Nanobody recognition of a lipoyl domain-containing protein

The target was a lipoyl domain-containing protein from Actinomadura, possibly a single domain of it.

Target sequence: MESALVPLVVPQLGTAMDEVAVSRWLVQVGDAVRRGDPVVEIEAAKATSELEAPVDGVVTAIHVAEDAEIEVGQLLAEFEDRS

Starting nanobody, numbered sequentially like the target: DVQLVESGGGLVQAGGSLRLSCAASGFTDDNYIMYWGRQAPGKGREWVSGILISSGSAAYASSVKGRFTISRDNAKNTLYLQMNNLKPEDTALYYCVKTPLDYYDDYASASRYAYWGQGTQVTVSS

In silico complex, binder last:
Amino acid sequence: MESALVPLVVPQLGTAMDEVAVSRWLVQVGDAVRRGDPVVEIEAAKATSELEAPVDGVVTAIHVAEDAEIEVGQLLAEFEDRS
Amino acid sequence: DVQLVESGGGLVQAGGSLRLSCAASGFTDDNYIMYWGRQAPGKGREWVSGILISSGSAAYASSVKGRFTISRDNAKNTLYLQMNNLKPEDTALYYCVKTPLDYYDDYASASRYAYWGQGTQVTVSS
């Protein structure tokens, strides 16, 4: 099942992408998730957004620490699809 | 059928340069992000650089910023990674990944899934 790996990358959140950062992780490696579950809070332009799990599955990697500055297209986490 | 094929890897001396290509087929729109990852022997996967295909907006891991440049040619459906001033620690299998821009679309389609290339080996000698 090695090909069931699904990345979560930073999407385009609006026109102002300066000073975008991970605010906090809502999951940890090994956690089971359902598609649509909030997994990470990100802060951009004094607003907070939540990104959601892309699949039903398990968090297999987290690549970016809390408070780290991030950019559009940057890999945040990986999931194993178990749907 | 969706397919990603990497090329351009090889053996190079430290300080040298290589240009990697990732040829994509089976896609017609530009609503996705592509990125380069790498994996050194015995280590986990490392994200290197990503690009939003529609705008060309790019991001880089701190370890490669200023040395590597990601780009794309939408007419050829090809992603590039120009790697300059290579170091032994850049030695890895480099692979490209196509990801959807929005994972939450309820339409059943192949574009909702991530697609992975097999990778091309880069070896940097000291």

All structures and binding outcomes here came from prediction rather than measurement.

The first mutant carried two edits in the binder's CDR2, Gly50Thr and Leu52Val. Gly50 had only grazed target Gly73, while Leu52 had rested against target Val72. Were the binder to take on both, the predicted result would be an improvement in binding, and this mutant became the running best. Thr50 packed against Gly73 and hydrogen-bonded to its backbone, whereas Val52 hardly reached Val72. A target glycine leaves its backbone accessible, which plausibly suited a short hydroxyl-bearing side chain, though the pairing left the credit unassigned.

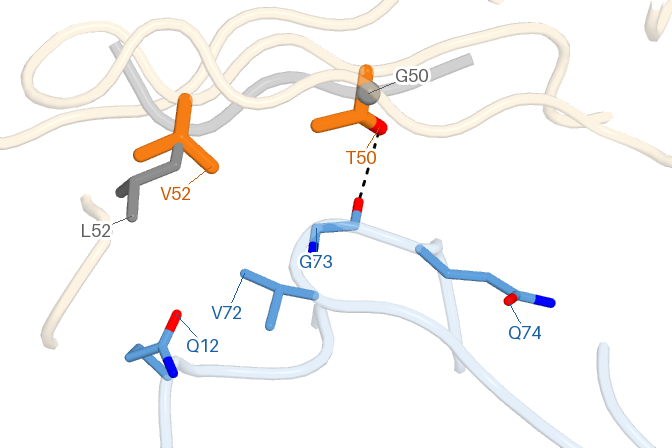
Gly50Thr and Leu52Val near target Val72 and Gly73, with old side chains gray, new ones orange and target residues blue. Here and below, any dashes link polar atoms that lie close in one sampled model; the text goes by what most predictions agree on, which may be fewer bonds.

The second mutant combined Tyr35Lys in CDR1 with Ala58Asn in CDR2. Tyr35 had lain against target Pro7, and Ala58 had brushed target Glu71. As long as these edits were included, the binder was predicted to fall far short of the running best. No reliable pose emerged. Exchanging an aromatic ring for a charge beside a nonpolar proline was a likely cost, but Asn58 may have contributed.

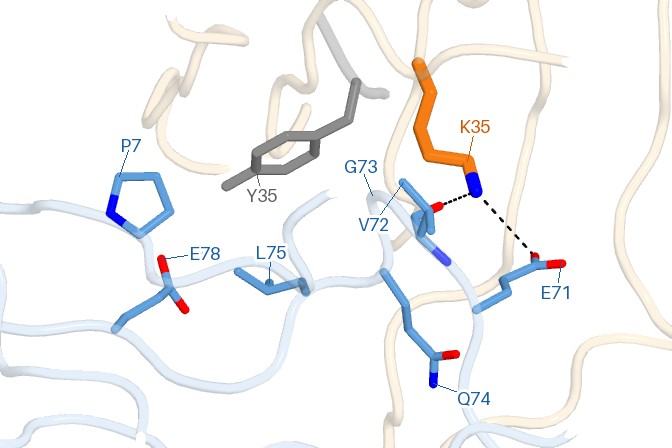
Tyr35Lys with target Pro7, Gly73 and Leu75.

Next came Ile33Thr in CDR1 and Thr99Arg in CDR3. Ile33 had contacted target Val9 and Gly73, and Thr99 had sat against target Pro7. The computed call was that binding dropped sharply, and the complex could not be modelled with confidence. One edit reduced nonpolar surface and the other brought a long, charged side chain to a hydrophobic patch, so either could have been responsible.

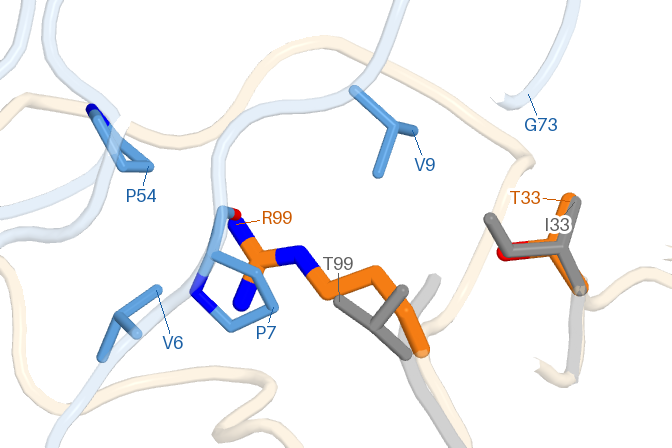
Thr99Arg and Ile33Thr overlaid on the earlier pose, with target Pro7, Val9 and Gly73.

Val52Ala in CDR2 was then paired with Thr99Ile in CDR3. Val52 had only skimmed target Val72, while Thr99 had met target Pro7. If both edits were made, the binder was expected to bind much worse. There was no dependable pose to inspect. Isoleucine would ordinarily suit a proline neighbor, so its extra bulk or missing hydroxyl may have mattered, as may the further shortening of residue 52.

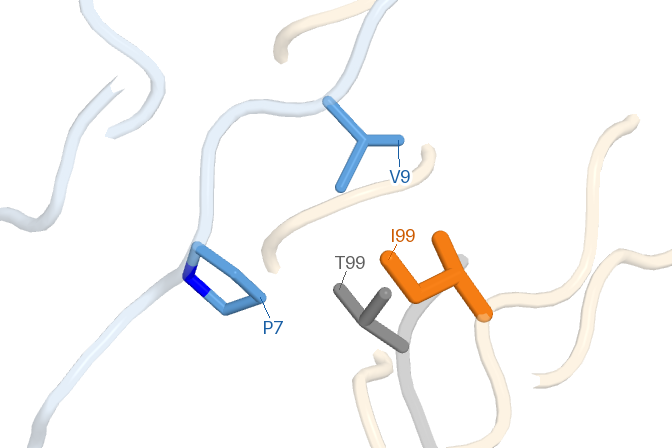
Thr99Ile beside target Pro7 and Val9.

The following mutant introduced Ala58Thr in CDR2 and Tyr104His in CDR3. Ala58 had lightly touched target Glu71, and Tyr104 had packed against target Glu52 and hydrogen-bonded to its backbone. The forecast was that the pair strengthened binding, and both were carried into a new running best. Thr58 and His104 made only glancing contact with those same glutamates. Binder Tyr35 gained packing against target Leu75, while binder Tyr103 lost a hydrogen bond to the backbone of target Pro7. The edited residues' own contacts did not explain the gain.

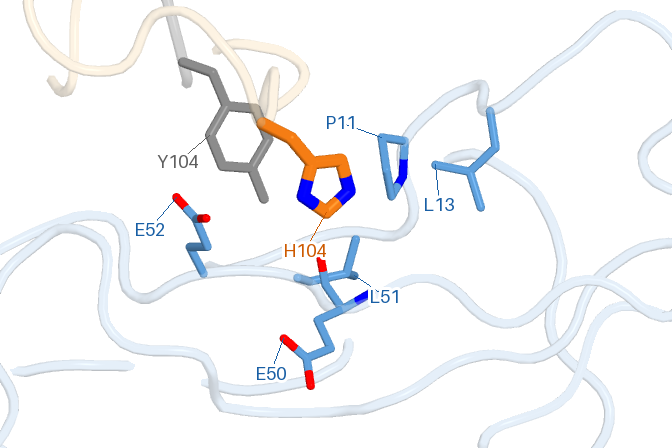
Tyr104His near target Leu51 and Glu52, with the old binder overlaid on the new pose.

Ser57Pro altered a CDR2 residue that had no lasting contact with the target. Were the binder to adopt it, the modelled result would be a large loss of binding. Pro57 made no lasting contact either, so the interface offered no direct explanation. Proline restricts the backbone and removes its amide hydrogen, and may have distorted the loop that presented binder Thr50.

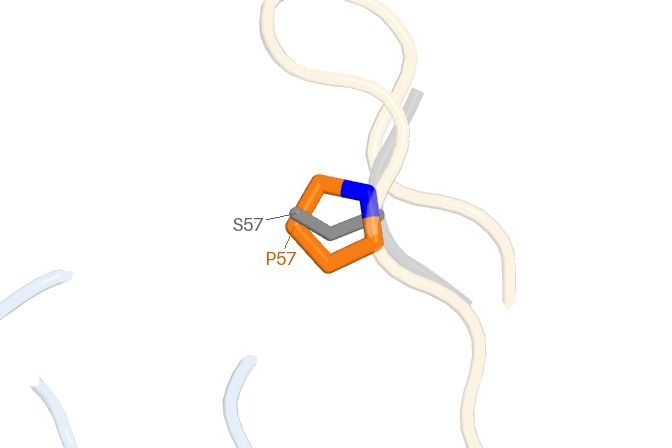
Ser57Pro, with no target residue near enough to be drawn.

Two CDR3 edits, Thr99Tyr and Ala108Ser, came next. Thr99 had rested on target Pro7, and Ala108 had just reached target Arg35. With these included, the binder was predicted to trail the running best by a wide margin, and no convincing pose was found. Arginine, isoleucine and tyrosine at position 99 had now all accompanied large predicted losses. That suggested little room beside Pro7, although each had come with a second edit.

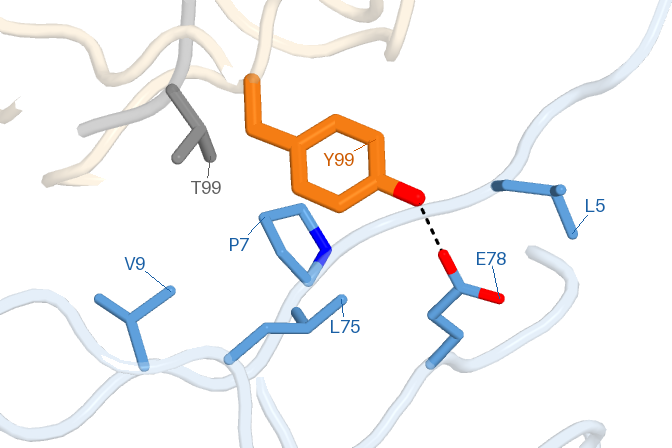
Thr99Tyr among target Pro7, Val9 and Leu75.

Another mutant joined Thr50Gly in CDR2 to Leu101Pro in CDR3. Thr50 had packed against target Gly73 and bonded to its backbone, while Leu101 had lain against target Pro11. Here the computed call was a steep fall in binding. Gly50 and Pro101 retained only faint contact with their partners. Binder Thr99 gained packing against target Val9, but this apparently could not offset the loosening at both edited sites.

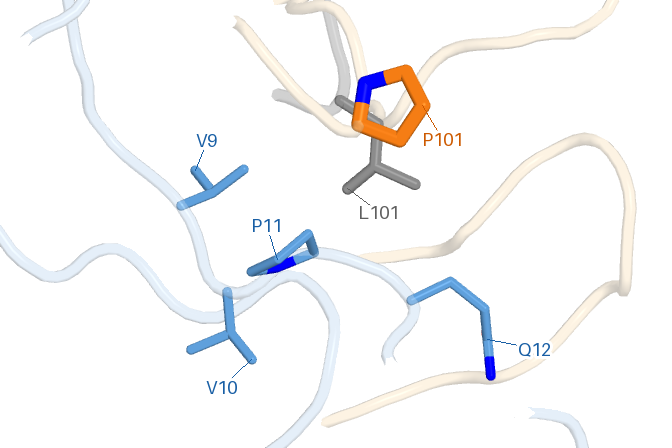
Leu101Pro beside target Val9, Pro11 and Gln12.

Ile33Asp in CDR1 was tested with Ala108Ile in CDR3. Ile33 had nestled against target Val9 and Gly73, and Ala108 had grazed target Arg35. If these edits were made, the binder was expected to bind far less well. The mutant yielded no trustworthy pose. Burying a carboxylate against valine is costly, which would fit the earlier result with polar Thr33, but the added bulk at position 108 could not be excluded.

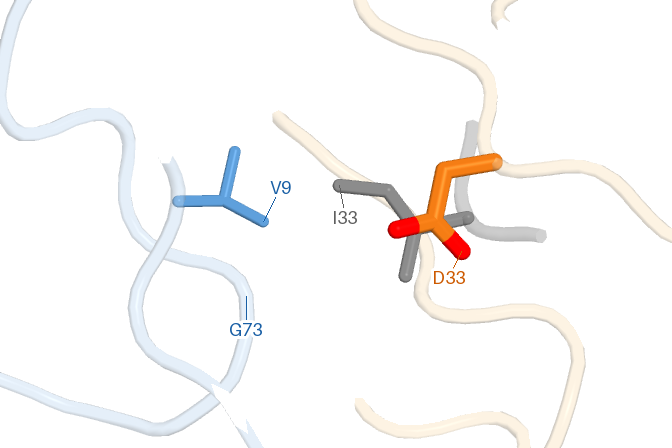
Ile33Asp facing target Val9 and Gly73.

Thr50Gly was next combined with Arg112Asp in CDR3. Thr50 had held the backbone of target Gly73, whereas Arg112 had no persistent partner on the target. The prediction was that the pair greatly weakened binding. Neither new residue kept a stable contact, although binder Thr99 gained packing on target Val9 and binder Tyr103 recovered its hydrogen bond to the backbone of target Pro7. Losing the hold on Gly73 seemed the simpler explanation, though the charge reversal was not tested alone.

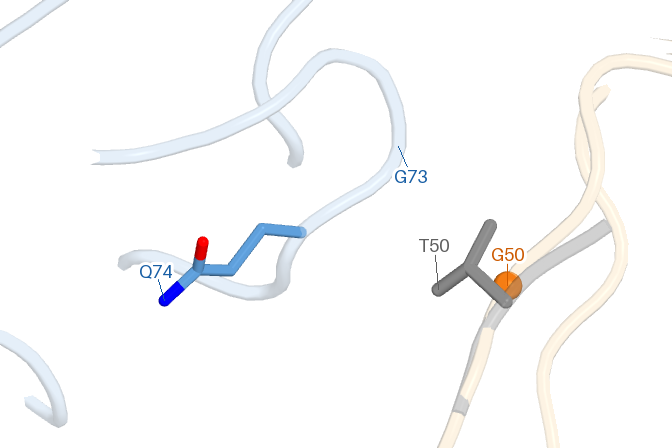
Thr50Gly beside target Gly73 and Gln74.

The next mutant placed proline at those same positions, through Thr50Pro and Arg112Pro. Thr50 had supplied packing and a hydrogen bond at target Gly73, and Arg112 had stood clear of the target. Were the binder to take on both, the predicted result would be a severe loss of binding. Pro50 still packed against Gly73 but made no hydrogen bond, and Pro112 met target Arg35. Binder Tyr113 gained contact with target Val6 and Val55 and a hydrogen bond to target Asp81, while binder Tyr35 left target Leu75. The new CDR3 contacts apparently did not compensate for what was lost.

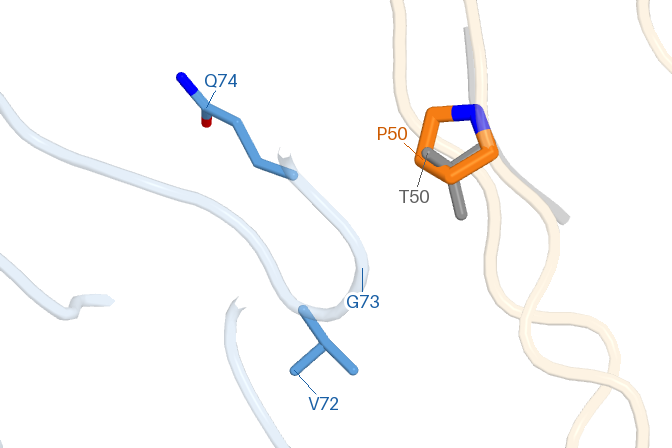
Thr50Pro near target Val72, Gly73 and Gln74.

Thr50Pro was also made alone, replacing the CDR2 threonine that bonded to the backbone of target Gly73. As long as it was included, the binder was computed to lag far behind the running best. This time no credible pose appeared. The edit was therefore sufficient for a large predicted loss, probably because proline cannot donate a hydrogen bond and may strain the local backbone.

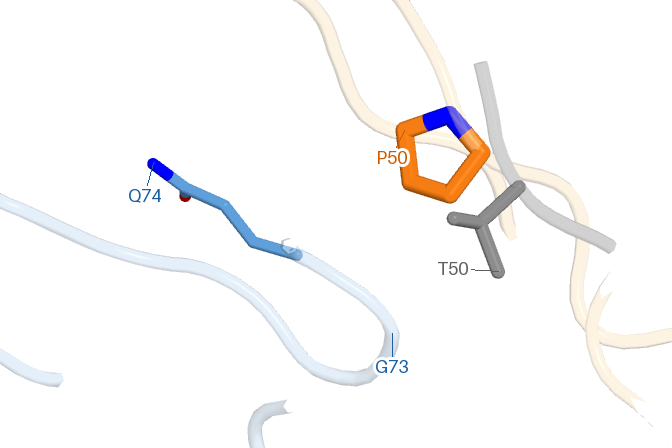
Thr50Pro with target Gly73 and Gln74.

Thr50Gly was then coupled with His104Tyr in CDR3. Thr50 had engaged target Gly73, and His104 had lightly touched target Glu52. The modelled call was that binding went down heavily. Gly50 had no lasting contact, while Tyr104 packed against Glu52 and binder Thr99 against target Val9. Every mutant that had given up Thr50 had now fared much worse, consistent with an important role for its hydrogen bond.

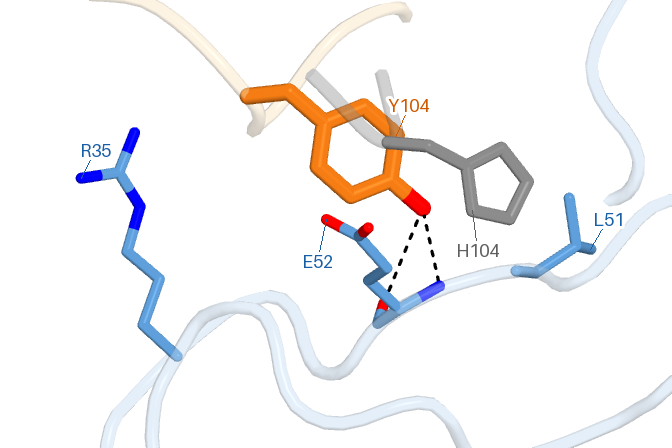
His104Tyr near target Arg35, Leu51 and Glu52, with the old binder overlaid on the new pose.

Leu101Tyr and Asp102Gly changed neighboring CDR3 residues. Leu101 had packed against target Pro11, which Asp102 had only brushed. If both were made, the binder was predicted to bind worse. Tyr101 kept the Pro11 contact, reached target Val72 and hydrogen-bonded to the backbone of target Gln12, while Gly102 made no steady contact. These richer contacts did not explain the decline, which might have reflected the flexibility that glycine added to the loop.

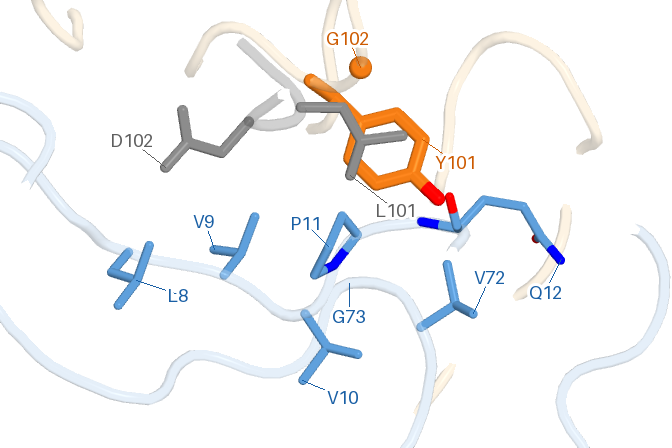
Leu101Tyr and Asp102Gly near target Pro11, Gln12 and Val72.

A further CDR3 mutant carried Leu101Gln and Tyr107Leu. Leu101 had rested on target Pro11, and Tyr107 had packed against target Arg35 and Pro54, with a backbone hydrogen bond to Arg35. The expectation was that these edits weakened binding. Gln101 merely grazed target Gln12, Leu107 had no stable partner, and binder Ile33 lost its contact with target Val9. Reduced packing probably accounted for the decline, though it could not be divided between the edits.

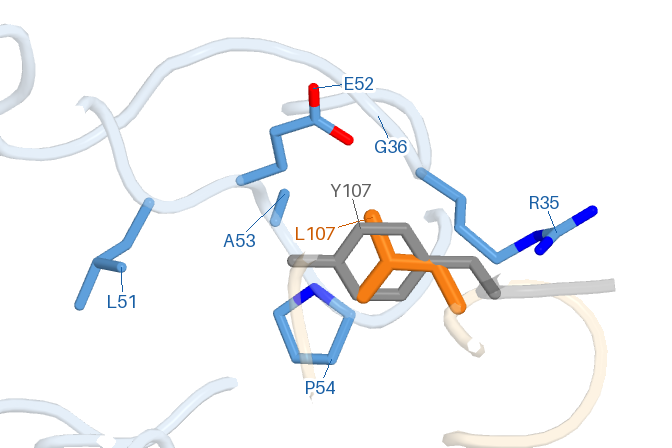
Tyr107Leu near target Arg35, Glu52 and Pro54.

His104Tyr was then examined by itself, at the CDR3 position where histidine had skimmed target Glu52. Were the binder to accept this edit, the computed result would be a loss of binding. Tyr104 packed against Glu52, but the salt bridge between binder Lys65 and target Glu71 disappeared. The larger ring may have shifted the binder's seating. The result favored histidine here, and because the loss was milder than when Thr50Gly accompanied it, it also supported a separate contribution from Thr50.

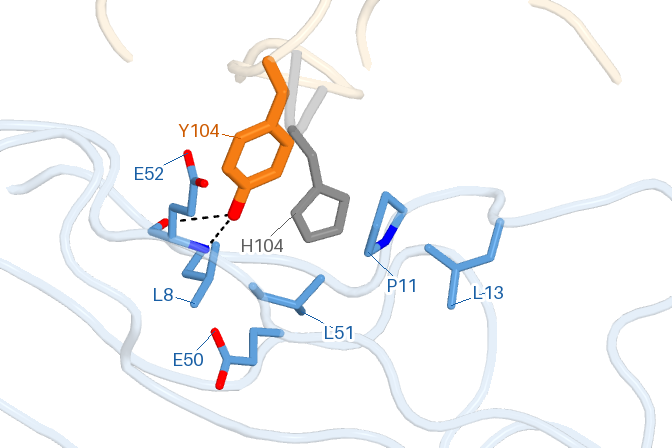
His104Tyr with target Pro11, Leu51 and Glu52.

Asp106Tyr changed a CDR3 residue that had formed a salt bridge with target Arg35 in the starting design but had no steady contact in the running best. With this edit included, the binder was predicted to outbind the running best, and the mutant took its place. Tyr106 packed against target Val6. The likely benefit was that an unpaired charge gave way to a ring able to cover nonpolar surface on a target strand.

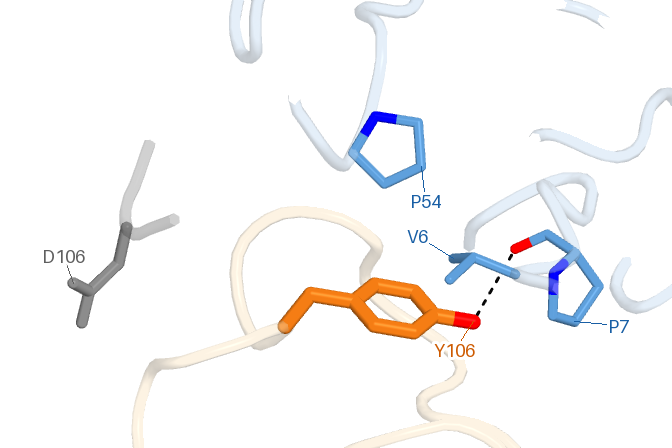
Asp106Tyr near target Val6, Pro7 and Pro54, with the old binder overlaid on the new pose.

Tyr106Asn replaced that ring, which had lain against target Val6, with a small neutral amide. The predicted call was that binding went down. Asn106 found no lasting partner, and binder Tyr103 lost a hydrogen bond to the backbone of target Glu52. Since both aspartate and asparagine fared worse than tyrosine, its advantage probably came from packing rather than simply from removing a charge.

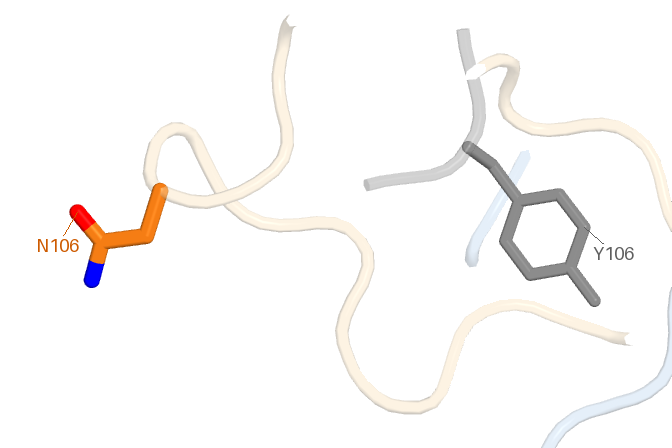
Tyr106Asn, with the old binder overlaid on the new pose and no target residue near enough to be drawn.

Tyr106Asn was also paired with Ser111Leu in CDR3. Tyr106 had covered target Val6, while Ser111 had made no persistent contact. If both edits were made, the binder was expected to bind less well. Neither new side chain engaged the target, the pose shifted, and binder Tyr103 lost its packing against target Leu51 and Glu52 along with its hydrogen bond to the Glu52 backbone. Leucine at position 111 apparently offered no substitute for the ring at 106.

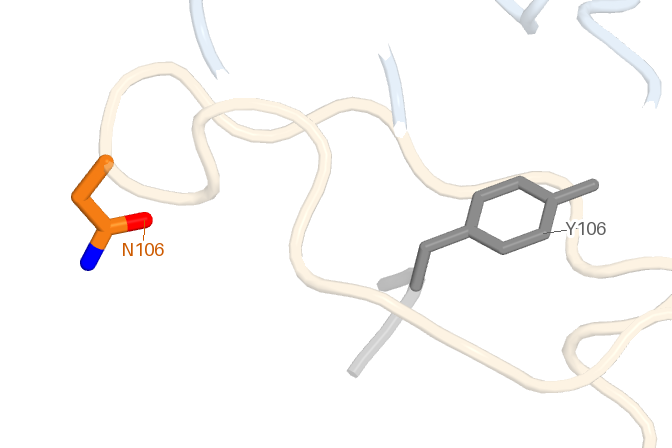
Tyr106Asn in the mutant also carrying Ser111Leu, with the old binder overlaid on the new pose and no target residue near enough to be drawn.

The best design overall carried Gly50Thr, Leu52Val, Ala58Thr, Tyr104His and Asp106Tyr. It was predicted to bind far better than the starting nanobody, through a confidently modelled interface.

Final sequence: DVQLVESGGGLVQAGGSLRLSCAASGFTDDNYIMYWGRQAPGKGREWVSTIVISSGSTAYASSVKGRFTISRDNAKNTLYLQMNNLKPEDTALYYCVKTPLDYHDYYASASRYAYWGQGTQVTVSS

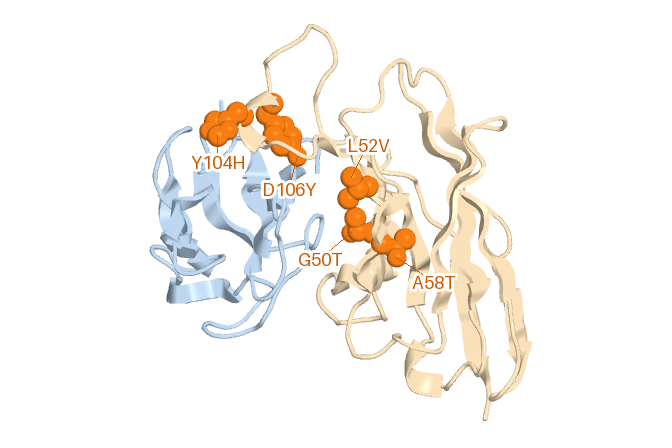
The final complex, with the target pale blue, the binder pale orange and side chains that differ from the start as orange spheres.

The predictions favored a binder that covered the target's nonpolar stretch from Leu5 to Pro11 and held the segment from Glu71 to Leu75. On the first, binder Ile33 met Val9, binder Tyr35, Thr99, Ala114 and Trp116 gathered around Pro7, and binder Leu101 and Tyr106 covered Pro11 and Val6, respectively. On the second, binder Thr50 hydrogen-bonded to the backbone of Gly73, binder Trp47 lay against Gln74 and Leu75, and binder Lys65 paired with Glu71. Binder Tyr103 and Tyr107 extended the interface, with hydrogen bonds to the target's Glu52 backbone and Asp81, respectively.

The best-supported predicted preferences in the binder were a small hydrogen-bond donor, threonine, at 50, histidine over tyrosine at 104, and an aromatic ring at 106. Paired edits suggested, less firmly, keeping hydrophobic side chains at 33 and 101, aromatic ones at 35 and 107, and a compact one at 99. The predictions disfavored proline at 50 or 57, glycine at 50 and, more tentatively, charges facing the target's nonpolar strand. Extra contacts alone did not ensure better predicted binding, particularly when the hydrogen bond to target Gly73 was sacrificed.